# Editing an antibody Fv against a DUF1573 domain-containing protein

Target, a DUF1573 domain-containing protein from Actinomycetota: MNVAVQPTWKLDNSGSQAVTLGTPHVQINEGCCPGALTYNGATTLQPDQSTELTFELSMHPGMDGAHDMTLHVPVQYADGTTSVLDLAVTGDFRE

Starting Fv, with VH and VL each numbered sequentially: VH: EVQLVESGGGLVQPGGSLRLSCAASGFTFSSATMHWVRQAPGKGLEWVASIEVDNDFTYYADSVKGRFTISADTSKNTAYLQMNSLRAEDTAVYYCARTNGKSYKDTYLDYWGQGTLVTVSS VL: DIQMTQSPSSLSASVGDRVTITCRASQSVNYRVAWYQQKPGKAPKLLIYSTSTLQSGVPSRFSGSRSGTDFTLTISSLQPEDFATYYCQQDDVGIWTFGQGTKVEIK

Backbone model:
Amino acid sequence: MNVAVQPTWKLDNSGSQAVTLGTPHVQINEGCCPGALTYNGATTLQPDQSTELTFELSMHPGMDGAHDMTLHVPVQYADGTTSVLDLAVTGDFRE
Amino acid sequence: EVQLVESGGGLVQPGGSLRLSCAASGFTFSSATMHWVRQAPGKGLEWVASIEVDNDFTYYADSVKGRFTISADTSKNTAYLQMNSLRAEDTAVYYCARTNGKSYKDTYLDYWGQGTLVTVSS
Amino acid sequence: DIQMTQSPSSLSASVGDRVTITCRASQSVNYRVAWYQQKPGKAPKLLIYSTSTLQSGVPSRFSGSRSGTDFTLTISSLQPEDFATYYCQQDDVGIWTFGQGTKVEIK
């Protein structure tokens, strides 16, 4: 029986430029199994706007223990510069 | 059948501009990431730019930042590469290619066009 | 940026030979390496993705593997249609890098 969790982040643009958010890139440090990444809102954010990012994470039987992943969220600013926002996903699952 | 057809290549002088097109068919264009990869005569493959079609997020190789612009038009199922301030080292066959899907495993180019030649010469 | 150092740059082999090509990644950040085949005058063709998964329609004589930051493409029994140039590829958060290529020649 697989167990699914959906960690969710509110991403706020607290800066002075519009930003565009790209599809997060998943780095698996420990554990399994990443699923879908979904923005539940706009991906271009004006100053003070926000969006929501949902990450599906499924667990198979026997996958007890630590899970550790990094989501690398690419960010593009209105002035053409870019950055990467790192989101940590950690958990310890016990049956 | 997935098809990608590049057009718009040609001969251009240094400092000039050229716009490449990649007409796509056989898949849901808005779900893909579209890429340009170039190959100079007798050389290897060099990635140039990518666009996530659904959100217009773009990526560029350092060698082309500020000079090239990738874009996509979902009404025409077409990706574009606007190339400005062209240099001799931009001479290459330009391929368009796609990544289908958004999974963490989808880091590969499963379909490629046949390429269009850009020659930058005085 | 991750660098992909591919070796050898060329090799000569006979039909039936086992051929191995190696890509070394400059850092161990991504295990999702892809391999492409390119014949003269043609676009590249995907062979393997995610290090070891064969693309649909690719013969089973092609395989991929990893040891640390070294990624290997193997052709178990070289066929006449396998004489081509091969490229490895990795990405780092949307920035794509190819190896320099390996030309596989007959004889």

Every structure here, and every gain, loss or tie in binding, is a computational estimate rather than a measurement.

## VH D56S

VH Asp56, in CDR-H2, has no stable contact with the target. Swapping it for serine is likely an improvement, so this design becomes the baseline. Ser56 makes no lasting contact either. Removing a negative charge may suit this fairly acidic target, but that is only an inference.

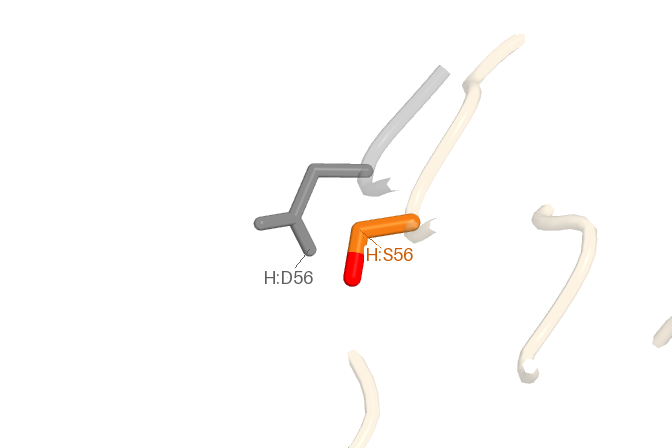
VH D56S, with no target residue near enough to draw; close-ups show the old side chain in gray, the new in orange and target residues in blue. Each close-up shows one of several predicted models, with close polar atoms joined by dashes; a bond that most other predictions lack is treated as absent in the text.

## VL N30P

VL Asn30, in CDR-L1, hydrogen-bonds to the backbone of target Val26 and Ile28 and rests against Gln27. Against the baseline, N30P ties on predicted binding, and it is not kept. Proline cannot donate hydrogen bonds, but it still meets Gln27, and VL Tyr31 now joins it there, perhaps offsetting the loss.

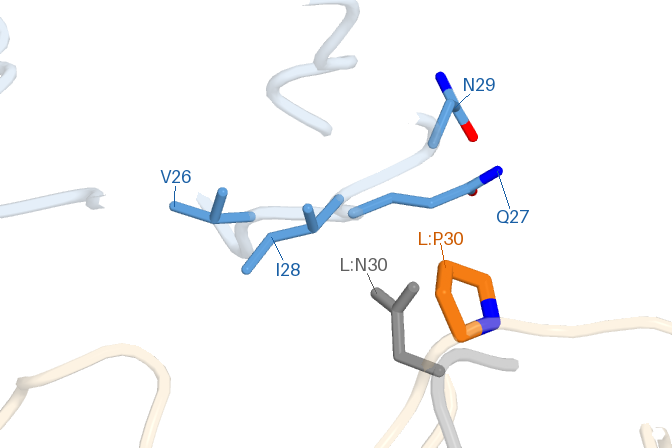
VL N30P beside target Val26, Gln27, Ile28 and Asn29.

## VL V29I

VL Val29, also in CDR-L1, holds no steady target contact. Following V29I, predicted binding is essentially unaltered, and valine stays. Isoleucine does not engage the target either, so its extra carbon seems to have little to do.

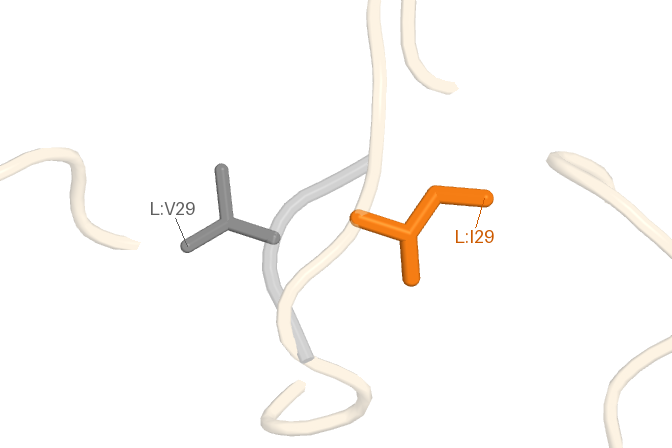
VL V29I, with no target residue in drawing range.

## VH D106Q

VH Asp106 lies in CDR-H3 without consistently touching the target. As a result of D106Q, a great deal of predicted affinity is lost, and the edit is dropped. The complex can no longer be modelled with confidence. Contacts don't explain this, though the aspartate might help shape the loop.

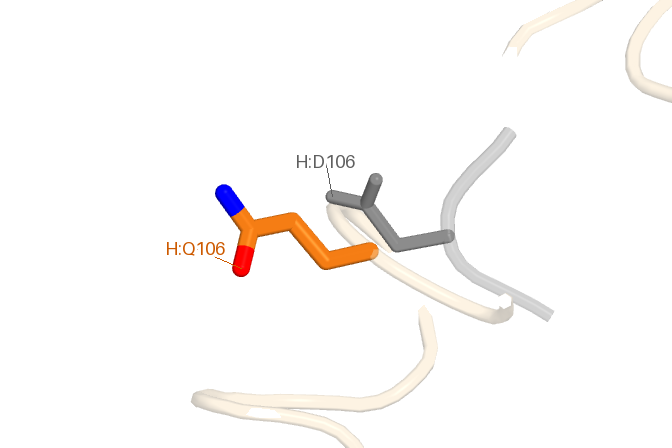
VH D106Q, with no target residue close enough to show.

## VL D91K

VL Asp91, in CDR-L3, just grazes target His25. Relative to the baseline, D91K is predicted to bind far worse, so it is discarded.

Lysine finds no stable partner. VH Tyr104 gains contacts with target His25, Gly35 and Leu37, but hydrogen bonds break from VH Glu52 to the target Thr23 backbone, from VH Lys102 to Thr23, and from VH Tyr59 to His25. A long, positive side chain here appears to unsettle the surrounding polar network.

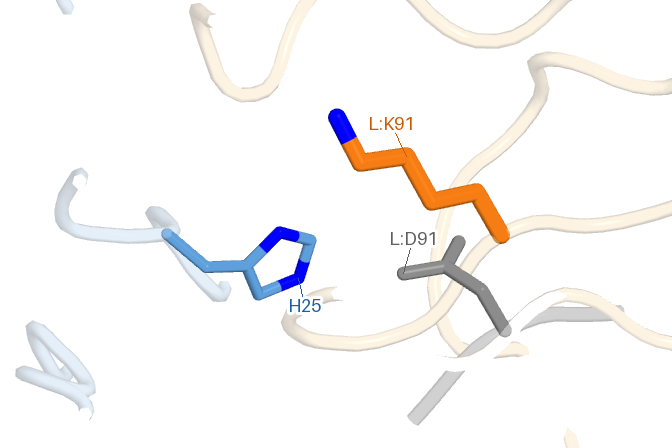
VL D91K next to target His25.

## VH N55D

VH Asn55, in CDR-H2, lightly touches target Thr23. The N55D variant is expected to lose much of its affinity, and it is set aside. No reliable binding geometry emerges. Aspartate has nearly the same shape but trades a hydrogen-bond donor for a negative charge, probably a poor match for nearby target backbone carbonyls.

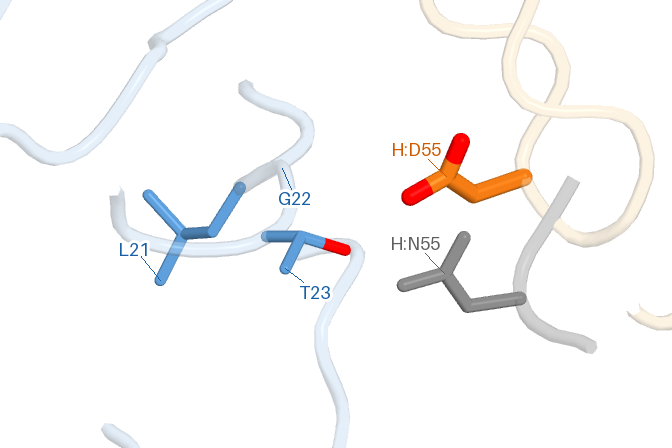
VH N55D near target Leu21, Gly22 and Thr23.

## VH N100K

VH Asn100, in CDR-H3, makes no persistent target contact. N100K is likely a wash, and the baseline stands. Lysine also stays clear of the target, which may be why the added length and charge are tolerated.

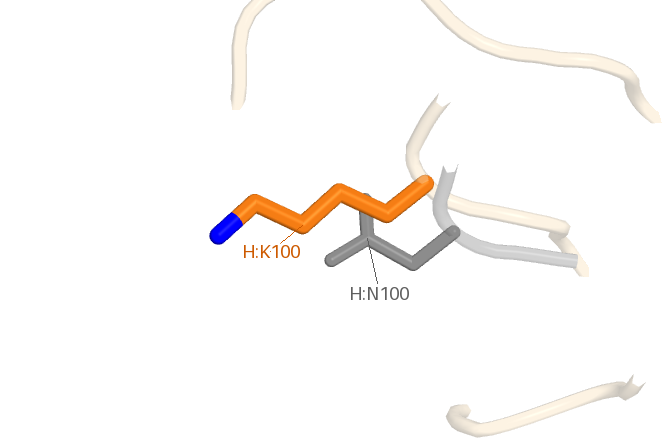
VH N100K, with no target residue near enough to appear.

## VH Y59D

VH Tyr59, in CDR-H2, hydrogen-bonds to target His25 and leans against Pro74. Against the baseline, Y59D loses heavily on predicted binding and is not carried forward.

Asp59 has no stable contact, and the Fv shifts. VH Asn55 picks up target Thr20, the Leu21 backbone and Thr43. Meanwhile VH Lys102 loses its bond to target Thr23, VH Tyr104 leaves Ile28, and VL Val93 leaves Val84. Another negative charge in CDR-H2 may be part of the cost.

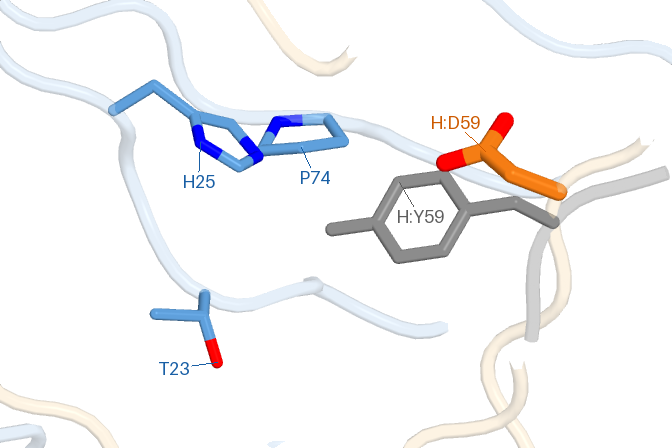
VH Y59D with target Thr23, His25 and Pro74.

## VH F57N

VH Phe57, in CDR-H2, nestles against target Thr20, Leu21, Gly22, Pro74 and Gln76. Following F57N, predicted binding is sharply reduced, so phenylalanine stays. The variant has no convincing bound arrangement. A small polar amide presumably cannot replace a flat, nonpolar ring that bridges separate stretches of the target.

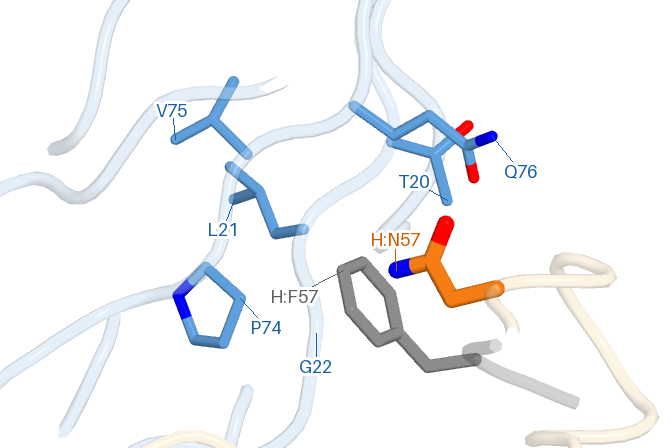
VH F57N among target Thr20, Leu21, Gly22, Pro74, Val75 and Gln76.

## VH F57W

The same Phe57 ring, spanning target Thr20 to Gly22, Pro74 and Gln76, now becomes tryptophan. As a result of F57W, much of the computed affinity is lost, and this edit is dropped too. Again the Fv cannot be placed with confidence. Being aromatic is apparently not enough, and the larger indole may not fit.

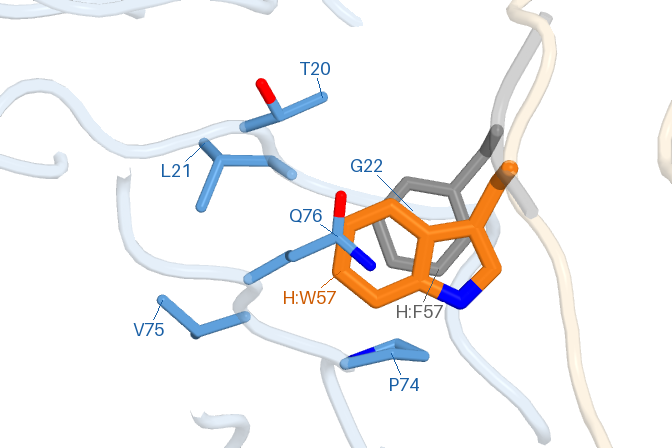
VH F57W among target Thr20, Leu21, Gly22, Pro74, Val75 and Gln76.

## VH T58V

VH Thr58, in CDR-H2, brushes target Gln76. Relative to the baseline, T58V is predicted to bind worse, so threonine is retained. Valine brushes Gln76 too. VL Asp91 gains a hydrogen bond to target His25, while VH Lys102 loses its bond to Thr23. Threonine and valine are similar in shape, which points to the hydroxyl as useful beside a glutamine.

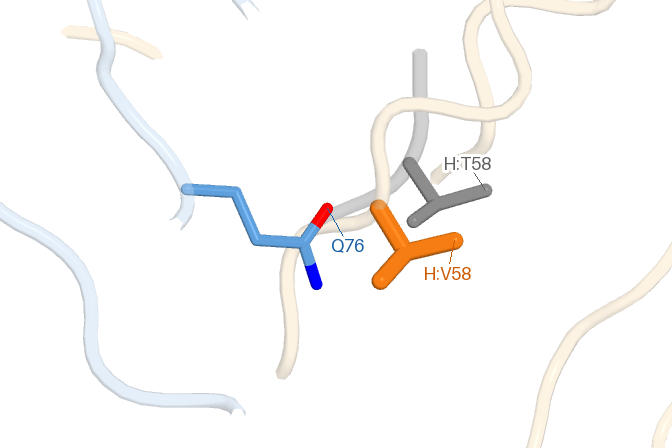
VH T58V beside target Gln76.

## VL D91N

VL Asp91, with its slight contact to target His25, now becomes asparagine. The D91N variant is expected to keep roughly the baseline's affinity and is not adopted. Asn91 grazes His25 in the same way. Taken with the lysine design, this suggests that a short polar side chain matters more here than a negative charge.

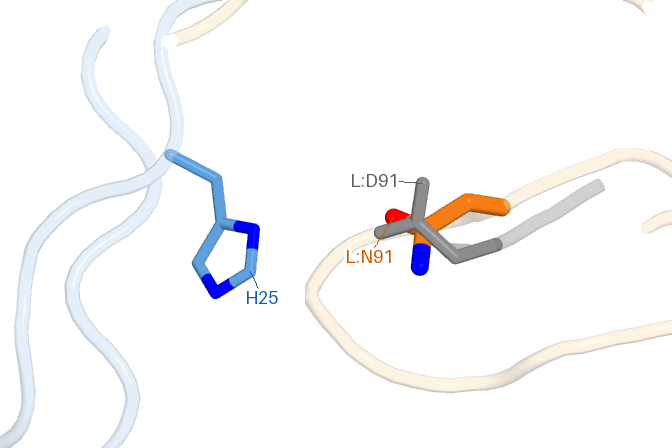
VL D91N next to target His25.

## VL G94A

VL Gly94, in CDR-L3, only skims target His25. G94A is likely a major setback, and glycine stays. The modelled complex becomes unreliable. There may be no room for a methyl group, or the loop may need a backbone conformation that favors glycine.

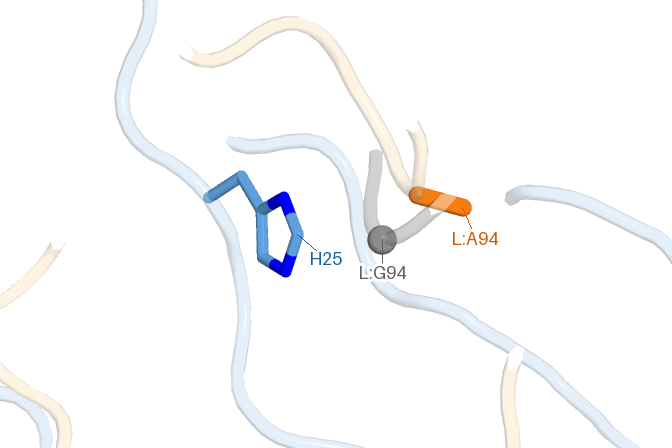
VL G94A near target His25.

## VH Y59N

VH Tyr59, still bonded to target His25 and resting against Pro74, now becomes asparagine. Against the baseline, Y59N wins on predicted binding, and it joins D56S in the new baseline.

Asn59 makes no steady contact itself, but the Fv settles differently. VH Glu52 now meets target Gly22, and VH Asn55 lies against Thr20 and hydrogen-bonds to the Leu21 backbone. VH Lys102 gives up its bond to target Thr23, and VH Tyr104 leaves Ile28 and Pro34.

Removing the ring may let CDR-H2 seat more closely. Aspartate also brought Asn55 onto this patch yet fared far worse, so the benefit seems to depend on leaving position 59 uncharged.

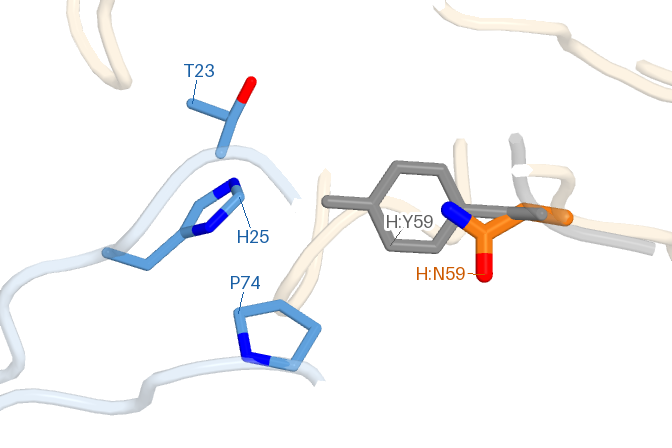
VH Y59N with target Thr23, His25 and Pro74.

## VH D106Q revisited

In the shifted complex, VH Asp106 still has no stable target contact. Following D106Q, predicted binding is again greatly reduced, and aspartate is kept. Gln106 does not engage the target, and VH Asn55 loses a hydrogen bond to target Thr43. A penalty on both baselines supports an indirect role for Asp106.

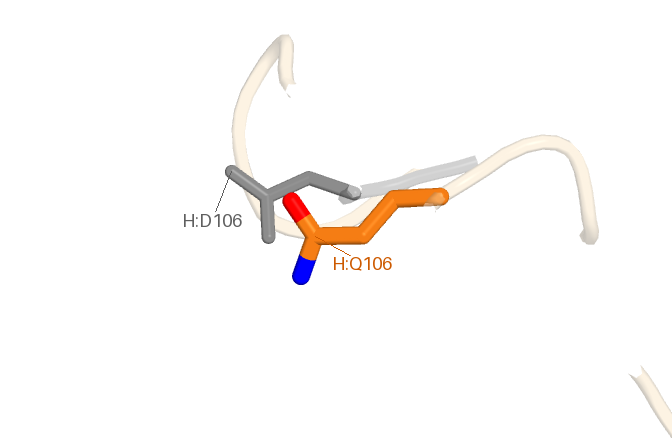
VH D106Q on the Y59N baseline, with no target residue in drawing range.

## VH K105H

VH Lys105, in CDR-H3, hydrogen-bonds to the backbone of target Pro34. As a result of K105H, predicted affinity falls steeply, so lysine remains. Histidine makes only glancing contact with Pro34. It is shorter, stiffer and mostly neutral, and probably cannot reach that carbonyl as lysine's amino group does.

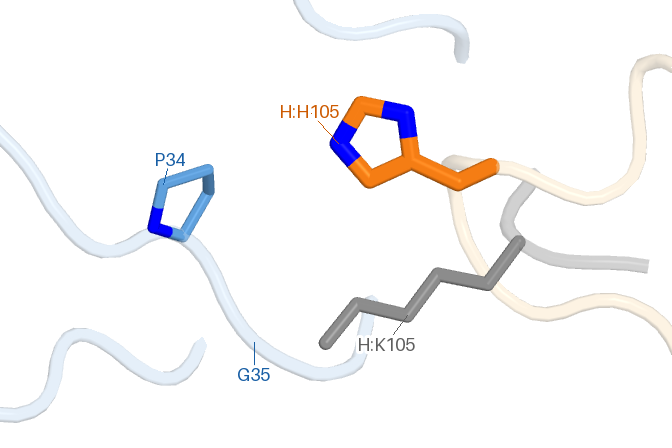
VH K105H beside target Pro34 and Gly35.

## VL V29I revisited

VL Val29 now rests against target Gln27. Relative to the baseline, V29I is predicted to bind about the same and is again left out. Isoleucine touches Gln27 only faintly, so extra bulk seems to buy nothing here.

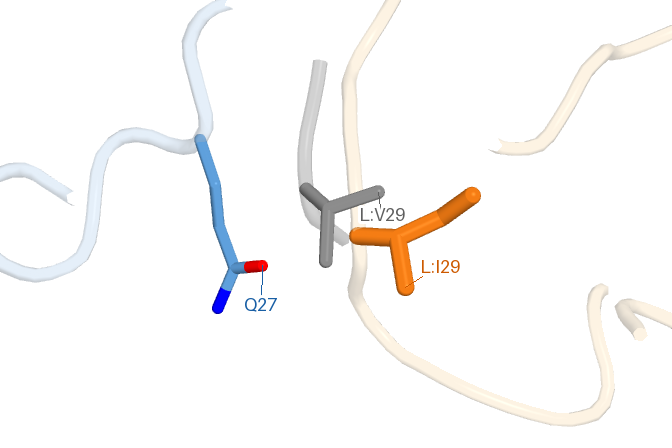
VL V29I next to target Gln27.

## VL R32E

VL Arg32, in CDR-L1, hydrogen-bonded to the target Val26 backbone in the starting complex, but in the baseline it merely grazes His25. The R32E variant is expected to gain affinity, and the edit is kept.

Glu32 has no lasting target contact, but its neighbors gain some. VL Asn30 presses against target Ile28, while VL Tyr31 meets Gln27 and hydrogen-bonds to His72. Removing a bulky, little-used arginine may let CDR-L1 move in, though the effects of size and charge cannot be separated.

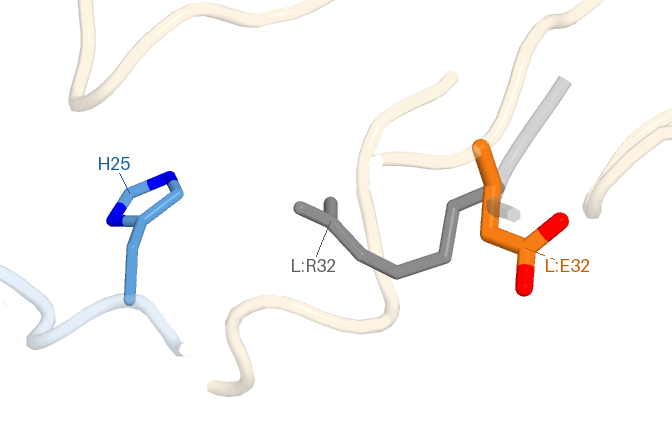
VL R32E near target His25.

## The resulting Fv

The best design carries VH D56S, VH Y59N and VL R32E. It is predicted to bind far better than the starting Fv, with a confidently modelled interface.

Final sequence: VH: EVQLVESGGGLVQPGGSLRLSCAASGFTFSSATMHWVRQAPGKGLEWVASIEVDNSFTNYADSVKGRFTISADTSKNTAYLQMNSLRAEDTAVYYCARTNGKSYKDTYLDYWGQGTLVTVSS VL: DIQMTQSPSSLSASVGDRVTITCRASQSVNYEVAWYQQKPGKAPKLLIYSTSTLQSGVPSRFSGSRSGTDFTLTISSLQPEDFATYYCQQDDVGIWTFGQGTKVEIK

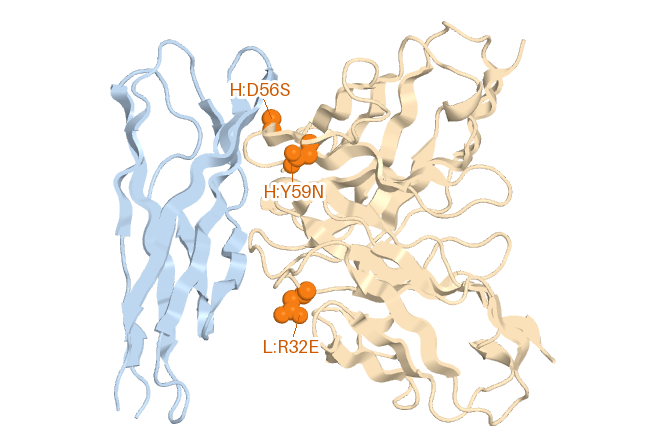
The final complex, with the target in pale blue, the Fv in pale orange and side chains that differ from the start as orange spheres.

## What this target wants from a binder

In CDR-H2, the predictions favor phenylalanine at VH 57, covering target Thr20 to Gly22 and Pro74 to Gln76. Polar residues surround it: VH Glu52 bonds to target Thr23, VH Asn55 to the Leu21 backbone and Thr43, and VH Thr58 to Gln76. Small, neutral residues are favored at VH 56 and 59.

In CDR-H3, VH Tyr104 lies against target His25, Val26 and Leu37 and bonds to the Pro34 and Gly35 backbone. The predictions favor lysine's long donor at VH 105, which also reaches Pro34, and aspartate at VH 106.

On the VL side, they favor a short polar residue at 91 and glycine at 94, both near target His25. VL Val93 supplies nonpolar contact with target His25, His72, Pro74 and Val84. With glutamate at VL 32, Asn30 engages target Ile28, and Tyr31 engages Gln27 and His72.

The predictions argue against aspartate at VH 55 or 59, a smaller polar or larger aromatic residue at VH 57, and valine at VH 58. They also disfavor histidine at VH 105, glutamine at VH 106, lysine at VL 91 and even a methyl group at VL 94. None of the retained substitutions makes a steady target contact itself, so the predictions reward attention to the residues next to those that carry the interface.